# Side-chain changes in a minibinder against an Asp23/Gls24 family protein

The binder covered an exposed β-strand edge, the helix beside it and the nearby loops of its target, an Asp23/Gls24 family envelope stress response protein from Chloroflexota.

Target sequence: MSDRVESIGRIEVAPEVLVTIARYAVQQVEGVGQMAQVPADMARLFQRGLRQDGVLLDLSENKVRFNIYVIMAPHVNLLEASRAIQTAVSEAVEMMVGIPVAAVNVFVEDVHYTKGEVV

Starting design, a 73-residue minibinder: SNNEIGFRYNGVLVLIVDEDYEIPELDEVELSEETLEAIEALAEENDFDLGPHAYKDEGGDKYYYVTPRNPPQ

The predicted pose of the binder on its target:
Amino acid sequence: MSDRVESIGRIEVAPEVLVTIARYAVQQVEGVGQMAQVPADMARLFQRGLRQDGVLLDLSENKVRFNIYVIMAPHVNLLEASRAIQTAVSEAVEMMVGIPVAAVNVFVEDVHYTKGEVV
Amino acid sequence: SNNEIGFRYNGVLVLIVDEDYEIPELDEVELSEETLEAIEALAEENDFDLGPHAYKDEGGDKYYYVTPRNPPQ
Repeated sequence: MSDRVESIGRIEVAPEVLVTIARYAVQQVEGVGQMAQVPADMARLFQRGLRQDGVLLDLSENKVRFNIYVIMAPHVNLLEASRAIQTAVSEAVEMMVGIPVAAVNVFVEDVHYTKGEVV
Repeated sequence: SNNEIGFRYNGVLVLIVDEDYEIPELDEVELSEETLEAIEALAEENDFDLGPHAYKDEGGDKYYYVTPRNPPQ
């Protein structure tokens, strides 16, 4: 558990709040099946941030960057859904926390195919 | 900014880039015909244009660069 807050310019926020907002925003996007695991190699590249529930938060250089790892539902246009994720995350964080998001990178790790969806 | 989009298929990270993106100096790698056919099918389903080659980095991770046919409005 973490009681820490991080300073981003003049705003202090717990990293868990940023991740929670981002995850919620991702899950509201049509076509997202579930969050995927953050790759272990990527987590080691960022010394300042948080990794949780398919969201890698990078606070390097006092900027907010997200890597989002998702599994998409079947029959989804991956590019359109990925761009929707980028918009949803950046808008949600800016609206709810008041800080700009420098980047939202989206990685589709799989498409979750259920046998009942094949016809 | 670095608003990247990629998807992983069969050990290959398919990266969405714009047409003026300069691919890093990486070695070309040959993918199996089965993997290429799957990436081609995915590209058709998602309106990507395929680049000419797959690449690998020094760690052995594989990449395929594609460009979108229909940019967002």

All structures and effects on binding described here were computed, and none was tested experimentally.

The binder's first strand paired with the target's edge, E4, G6 and R8 making backbone hydrogen bonds to target V106 and V108. Binder I5, F7, F48 and P68 rested against the target helix that carries L78, L79, S82, R83 and Q86. Each mutant was made from the current lead, the best design up to that point, and compared with it. All changes were in the binder.

Mutant 1. I5A shortened a first-strand side chain that lay against target S82, R83 and Q86. The change rendered the binder less potent in the prediction and was dropped. No reliable bound pose emerged, but alanine probably left too little nonpolar surface to cover this stretch of helix.

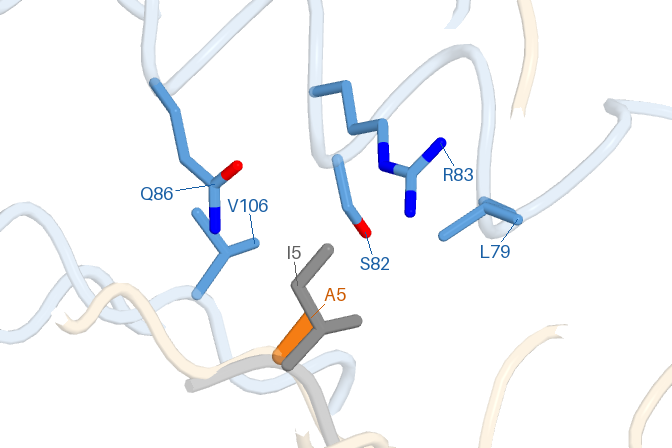
I5A near target L79, S82, R83 and Q86, with the old side chain gray, the new one orange and target residues blue. The close-ups each come from a single predicted structure, whose polar contacts are dashed; the discussion ignores those that don't recur across predictions.

Mutant 2. P72K replaced a proline in the C-terminal loop that touched target R83. The modelled effect on binding was negligible, and the current lead stayed. K72 found no lasting partner, binder I5 lost contact with target R83, and binder D61 came near the like-charged target D41. The proline's contact apparently contributed little.

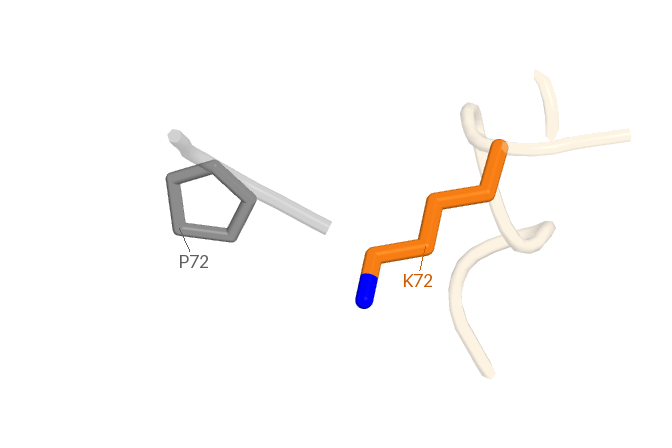
P72K, with the old binder overlaid on the new pose and no target residue near enough to draw.

Mutant 3. Y9I changed a first-strand tyrosine that had no consistent contact with the target. There was reason to expect stronger binding, and the mutant became the current lead. I9 had no consistent contact in this model either, so the contacts did not explain the gain. A β-branched residue may have steadied the strand.

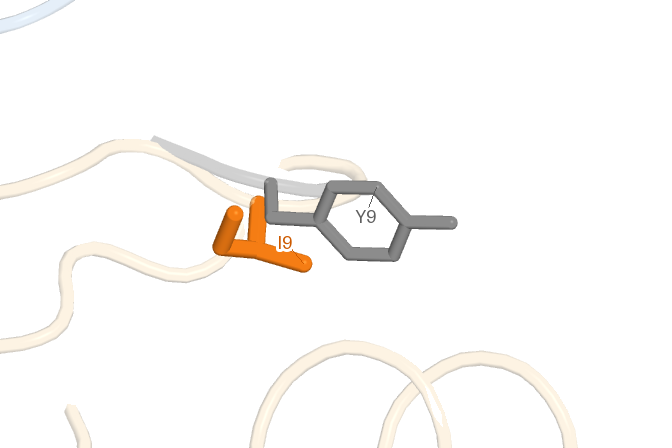
Y9I, with no target residue near enough to draw.

Mutant 4. G6L/F7M/I16E altered the glycine paired with target V106 and V108, the phenylalanine against target L78 and V108, and a second-strand isoleucine on target L79. Binding-wise, the mutant was predicted to be severely impaired, and it was set aside. It could not be placed on the target with confidence. A carboxylate beside a leucine could be costly, though the effects of the changes were not separable.

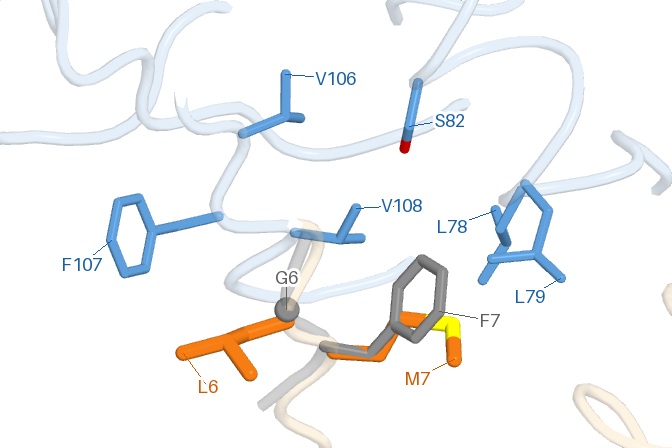
G6L and F7M with target L78, L79, V106, F107 and V108.

Mutant 5. S1V/I5H/G6V changed the N-terminal serine, which grazed target A102, the isoleucine on target S82 and Q86, and the strand-pairing glycine. The computed verdict was a much poorer binder, and the current lead stood. The pose was uncertain. A polar ring at position 5 and a branched side chain at position 6 may have kept the strand from seating.

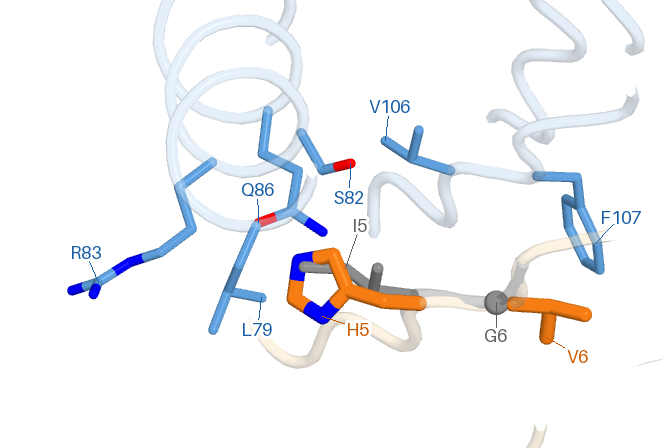
I5H and G6V with target S82, R83, Q86, V106 and F107.

Mutant 6. F48D put an acid in place of the third-strand phenylalanine that leaned on target L79. In a word, the prediction was worse, so F48 stayed. D48 made no sustained contact, presumably because a short, charged side chain could not cover a leucine as the ring had.

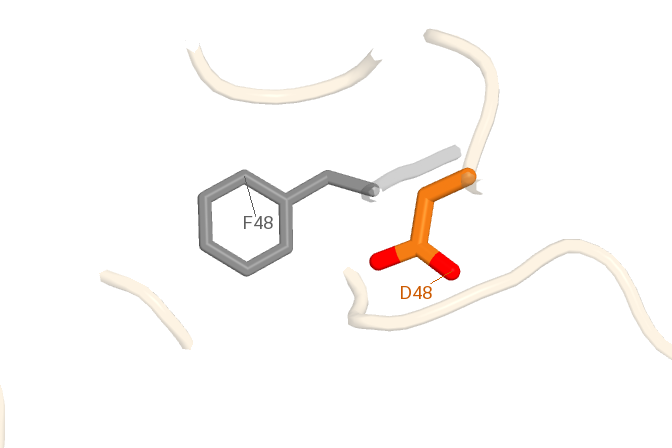
F48D, with the old binder overlaid on the new pose and no target residue near enough to draw.

Mutant 7. E4Q/F7V/R69D changed the glutamate lying on target N105, the phenylalanine on target L78 and V108, and a loop arginine with no regular target partner. Together they rendered the binder far less potent in the model and were not kept. Q4 and V7 preserved the old contacts, and binder L42 gained one with target L78, so the contacts left the loss unexplained.

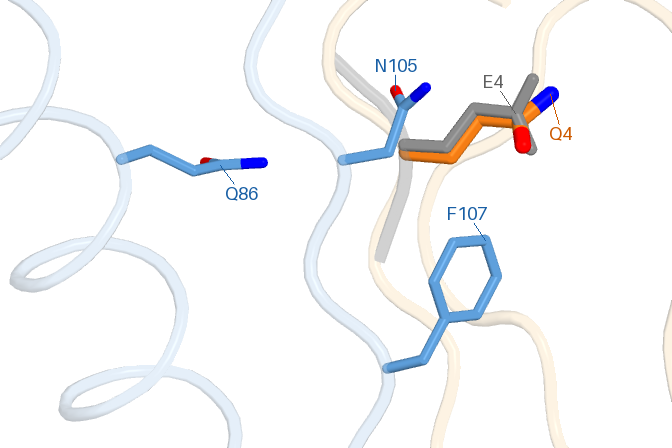
E4Q with target Q86, N105 and F107.

Mutant 8. F7V changed only the first-strand ring against target L78 and V108. Its predicted effect was highly favorable, and it joined Y9I in the current lead. V7 kept both contacts and added target V111, while A41 and L42 of the binder's helix settled onto target Y113. The compact, strand-favoring valine probably let the surfaces fit more closely. This suggested that the loss in mutant 7 involved E4Q, R69D or the combination.

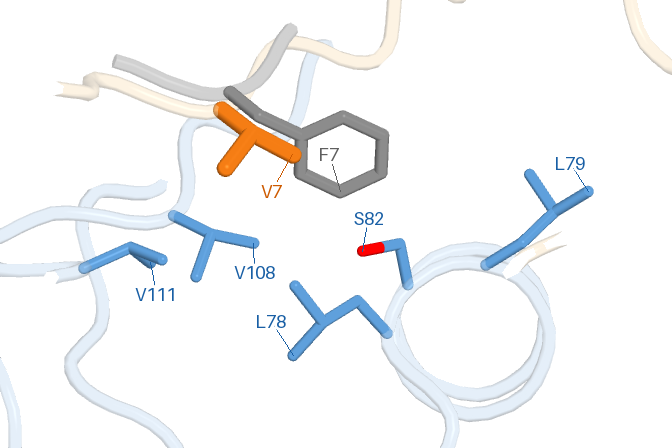
F7V with target L78, L79, S82, V108 and V111.

Mutant 9. G6L added a side chain where the binder's backbone bonded to target V106 and V108. The model gave reason to expect weaker binding, and glycine stayed. L6 kept the hydrogen bonds and reached target F107, but binder L13 lost F107, binder V7 lost target L78, and binder A41 lost target Y113. The leucine seemed to gain its contact by displacing a neighbor and loosening the wider fit.

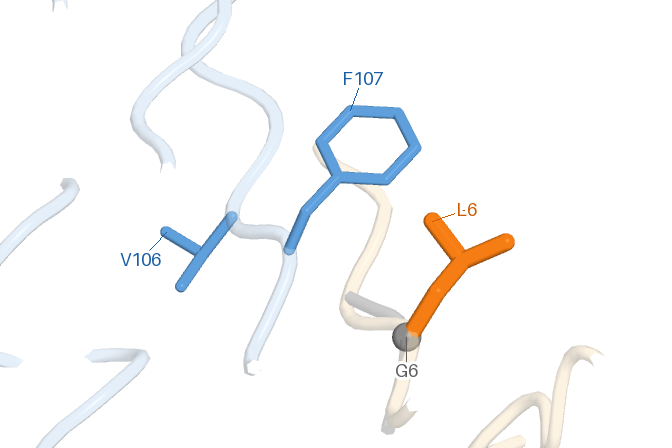
G6L with target V106 and F107.

Mutant 10. E4D/R8H/N46R changed the glutamate on target N105, the first-strand arginine that formed a salt bridge with target E109, and a helix asparagine brushing target N77, L78, L79 and Y113. For binding, the mutant was modelled as greatly impaired, and it was discarded. No dependable pose was obtained. Histidine, short and mostly neutral, would be a poor salt-bridge partner, but any of the changes could have contributed.

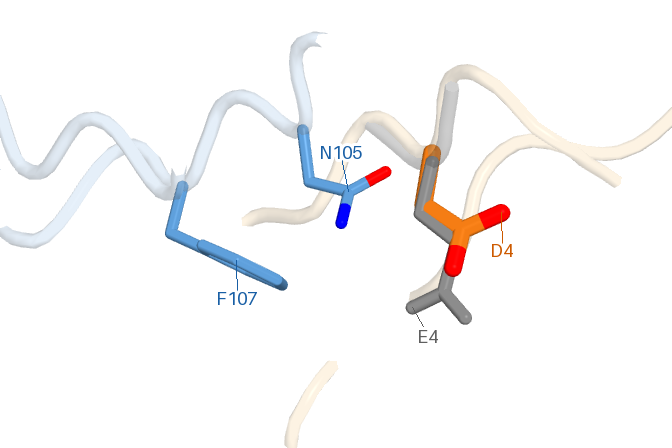
E4D with target N105 and F107.

Mutant 11. N3W/A38M/K56E replaced a loop asparagine hydrogen-bonded to target Q86, V104 and N105, a helix alanine grazing target Y113, and a fourth-strand lysine without a stable target contact. The predicted verdict was an improved binder, and all three changes entered the current lead. W3 lay against target Q86, S90, A102, A103 and V104 and hydrogen-bonded to the A102 backbone. M38 still only grazed Y113, and E56 found no partner. The broad indole spanning helix and strand was the likeliest cause, although N3W was not tested alone.

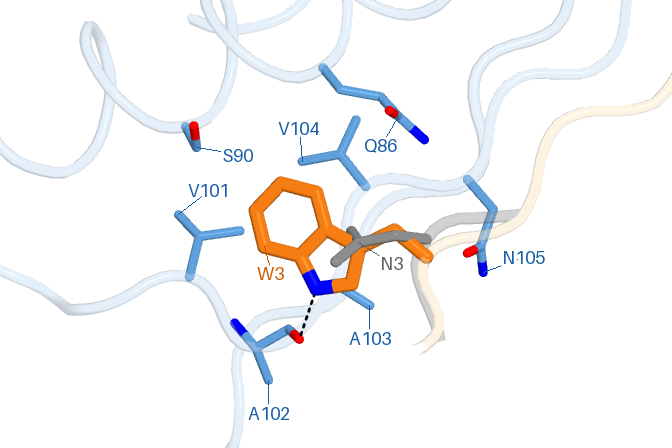
N3W with target Q86, S90, A102, A103 and V104.

Mutant 12. E4Q removed the charge from a residue that rested on target N105 and bonded through its backbone to target Q86, N105 and V106. Summed up in a word, the prediction was neutral, and E4 stayed. Q4 made the same contacts, so the charge appeared dispensable. This turned suspicion for mutant 7 toward R69D, although that mutant had a different background.

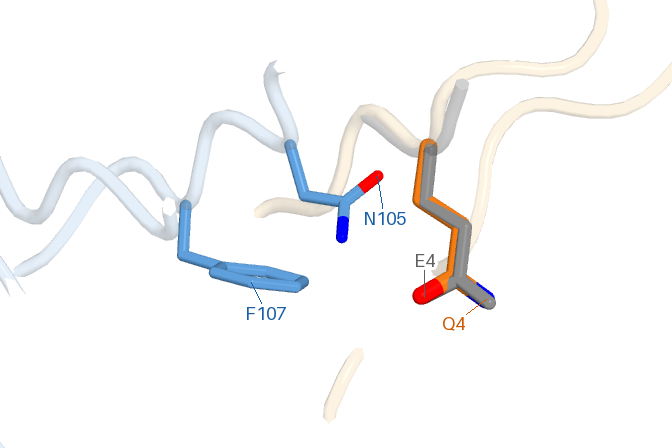
E4Q with target N105 and F107.

Mutant 13. I16V/L42F/N46G changed the isoleucine on target L79 and two helix residues, the leucine touching target Y113 and the asparagine hydrogen-bonded to it. The set was predicted to render the binder far less potent and was dropped. V16 scarcely reached L79, F42 moved to target L78, and G46 had no partner. Binder I5 gained target L79, but binder V7 and I9 both lost target V111. The packing around V111 and Y113 had probably loosened as a whole.

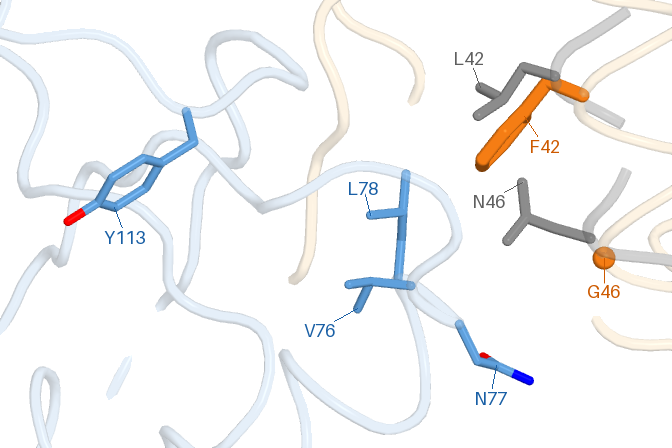
L42F and N46G with target V76, N77, L78 and Y113.

Mutant 14. F48L exchanged the ring on target L79 for a smaller nonpolar side chain. The computed effect was unfavorable, and the current lead was retained. L48 made only glancing contact with L79. Taken with F48D, this suggested that the position needed the reach of phenylalanine as well as its hydrophobicity.

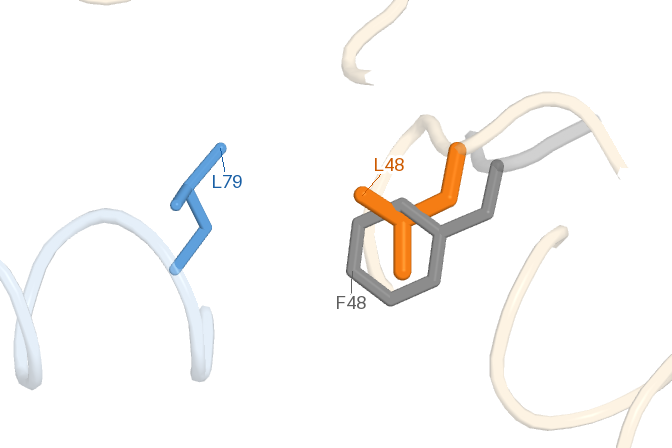
F48L with target L79.

Mutant 15. L42F enlarged the helix leucine that sat against target Y113. Weaker binding was expected, so leucine stayed. F42 still touched Y113, binder E45 gained a hydrogen bond to it, and binder E37 met target K115, but binder P68 came off target L79. The ring may have tilted the binder away from the target helix, at a cost the peripheral contacts did not repay.

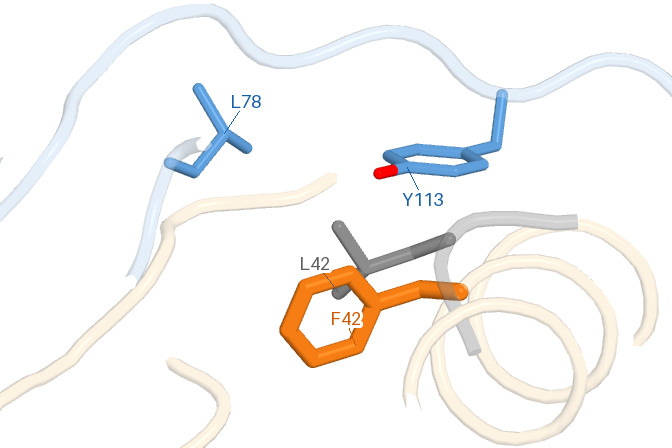
L42F with target L78 and Y113.

Mutant 16. V29I/L42A/D61I changed a loop valine with no persistent target contact, the leucine on target Y113, and a fifth-strand aspartate near target D41. Binding-wise, the prediction was an impaired mutant, which was not carried forward. A42 still met Y113, I61 skimmed target D41 and M42, binder N46 gained target L78, and binder I9 lost target V111. Thinner packing at position 42 may have outweighed any relief of charge repulsion, but neither effect was isolated.

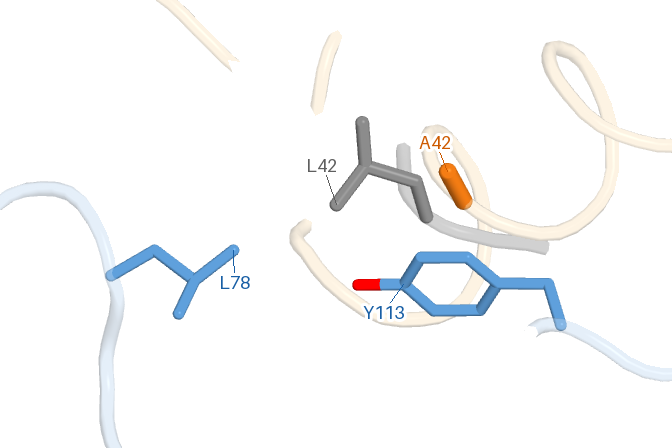
L42A with target L78 and Y113.

Mutant 17. W3V replaced the tryptophan lying between target Q86 and S90 on one side and A102 to V104 on the other. The modelled verdict was a much weaker binder, and W3 stayed. V3 only brushed target N105. Binder E4 gained a hydrogen bond to target Q86 but lost its hold on N105, and binder I16 left target L79. Valine seemed too small to span the site, which supported an anchoring role for the indole.

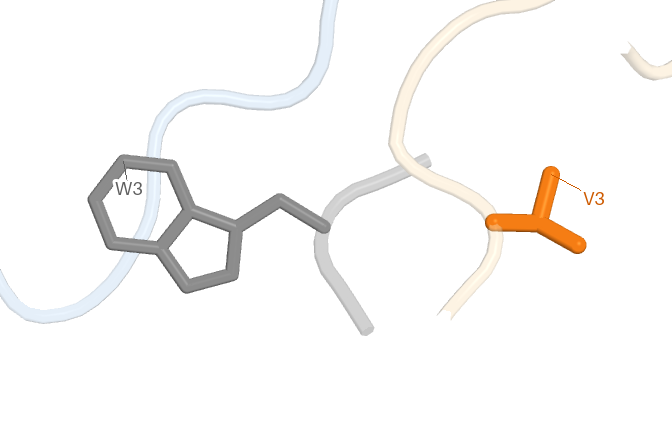
W3V, with the old binder overlaid on the new pose and no target residue near enough to draw.

Mutant 18. I9K/I16V/N46S changed the isoleucine that by now lay on target V111 and Y113, the isoleucine on target L79, and the asparagine bonded to Y113. In short, the prediction was far worse, and the current lead stood. There was no trustworthy pose to inspect. A charge against a nonpolar patch, together with shorter side chains nearby, plausibly weakened the interface.

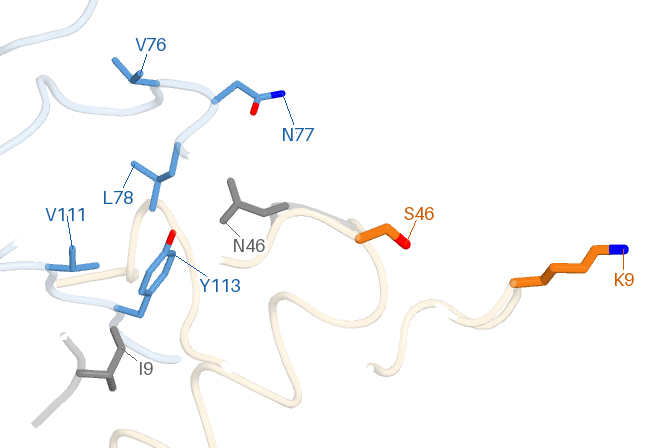
N46S and I9K, with the mutant overlaid on the earlier design's pose, near target N77, L78, V111 and Y113.

Mutant 19. I5V trimmed the isoleucine against target S82, R83 and Q86. It rendered the binder neither more nor less potent in the prediction, and I5 stayed. V5 rested on target L79 and S82. Unlike alanine, valine apparently kept enough branched, nonpolar bulk to cover the helix.

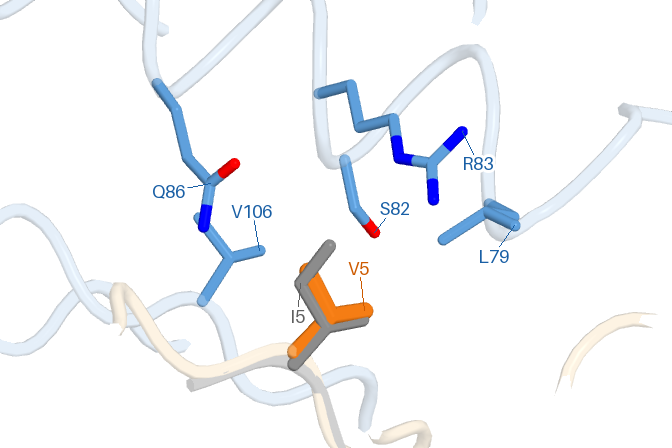
I5V with target L79, S82, R83, Q86 and V106.

The best design overall was mutant 11, which carried N3W/F7V/Y9I/A38M/K56E relative to the start. It ranked far above the start in predicted binding, and its interface was modelled with confidence.

Final sequence: SNWEIGVRINGVLVLIVDEDYEIPELDEVELSEETLEMIEALAEENDFDLGPHAYEDEGGDKYYYVTPRNPPQ

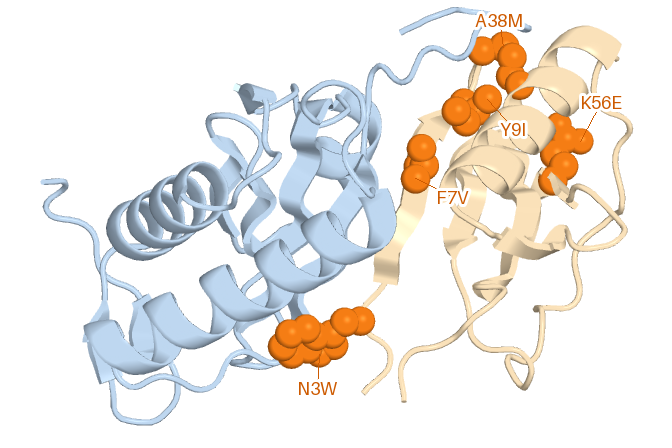
The final complex, with the target pale blue, the binder pale orange and the side chains that differ from the start as orange spheres.

The predictions favored a binder that paired its first strand with target V106 and V108 and packed closely around that pairing. Along this segment they favored tryptophan at position 3, between the target's helix and strand, isoleucine or valine at 5, glycine at 6, a compact valine at 7, and isoleucine at 9 against target V111 and Y113. Position 4 accepted glutamate or glutamine. Beyond the strand, they favored phenylalanine at 48 for target L79 and leucine at 42 for target Y113. Binder R8, I16 and N46 supplied a salt bridge to target E109, packing on L79 and a hydrogen bond to Y113, respectively, though each was changed only alongside others.

The predictions disfavored small side chains at 3 and 48, alanine at 5, added bulk at 6, and phenylalanine at 7 or 42. Charges introduced at the nonpolar positions 9, 16 and 48 also accompanied weaker predicted binding, although only the one at 48 was tested alone.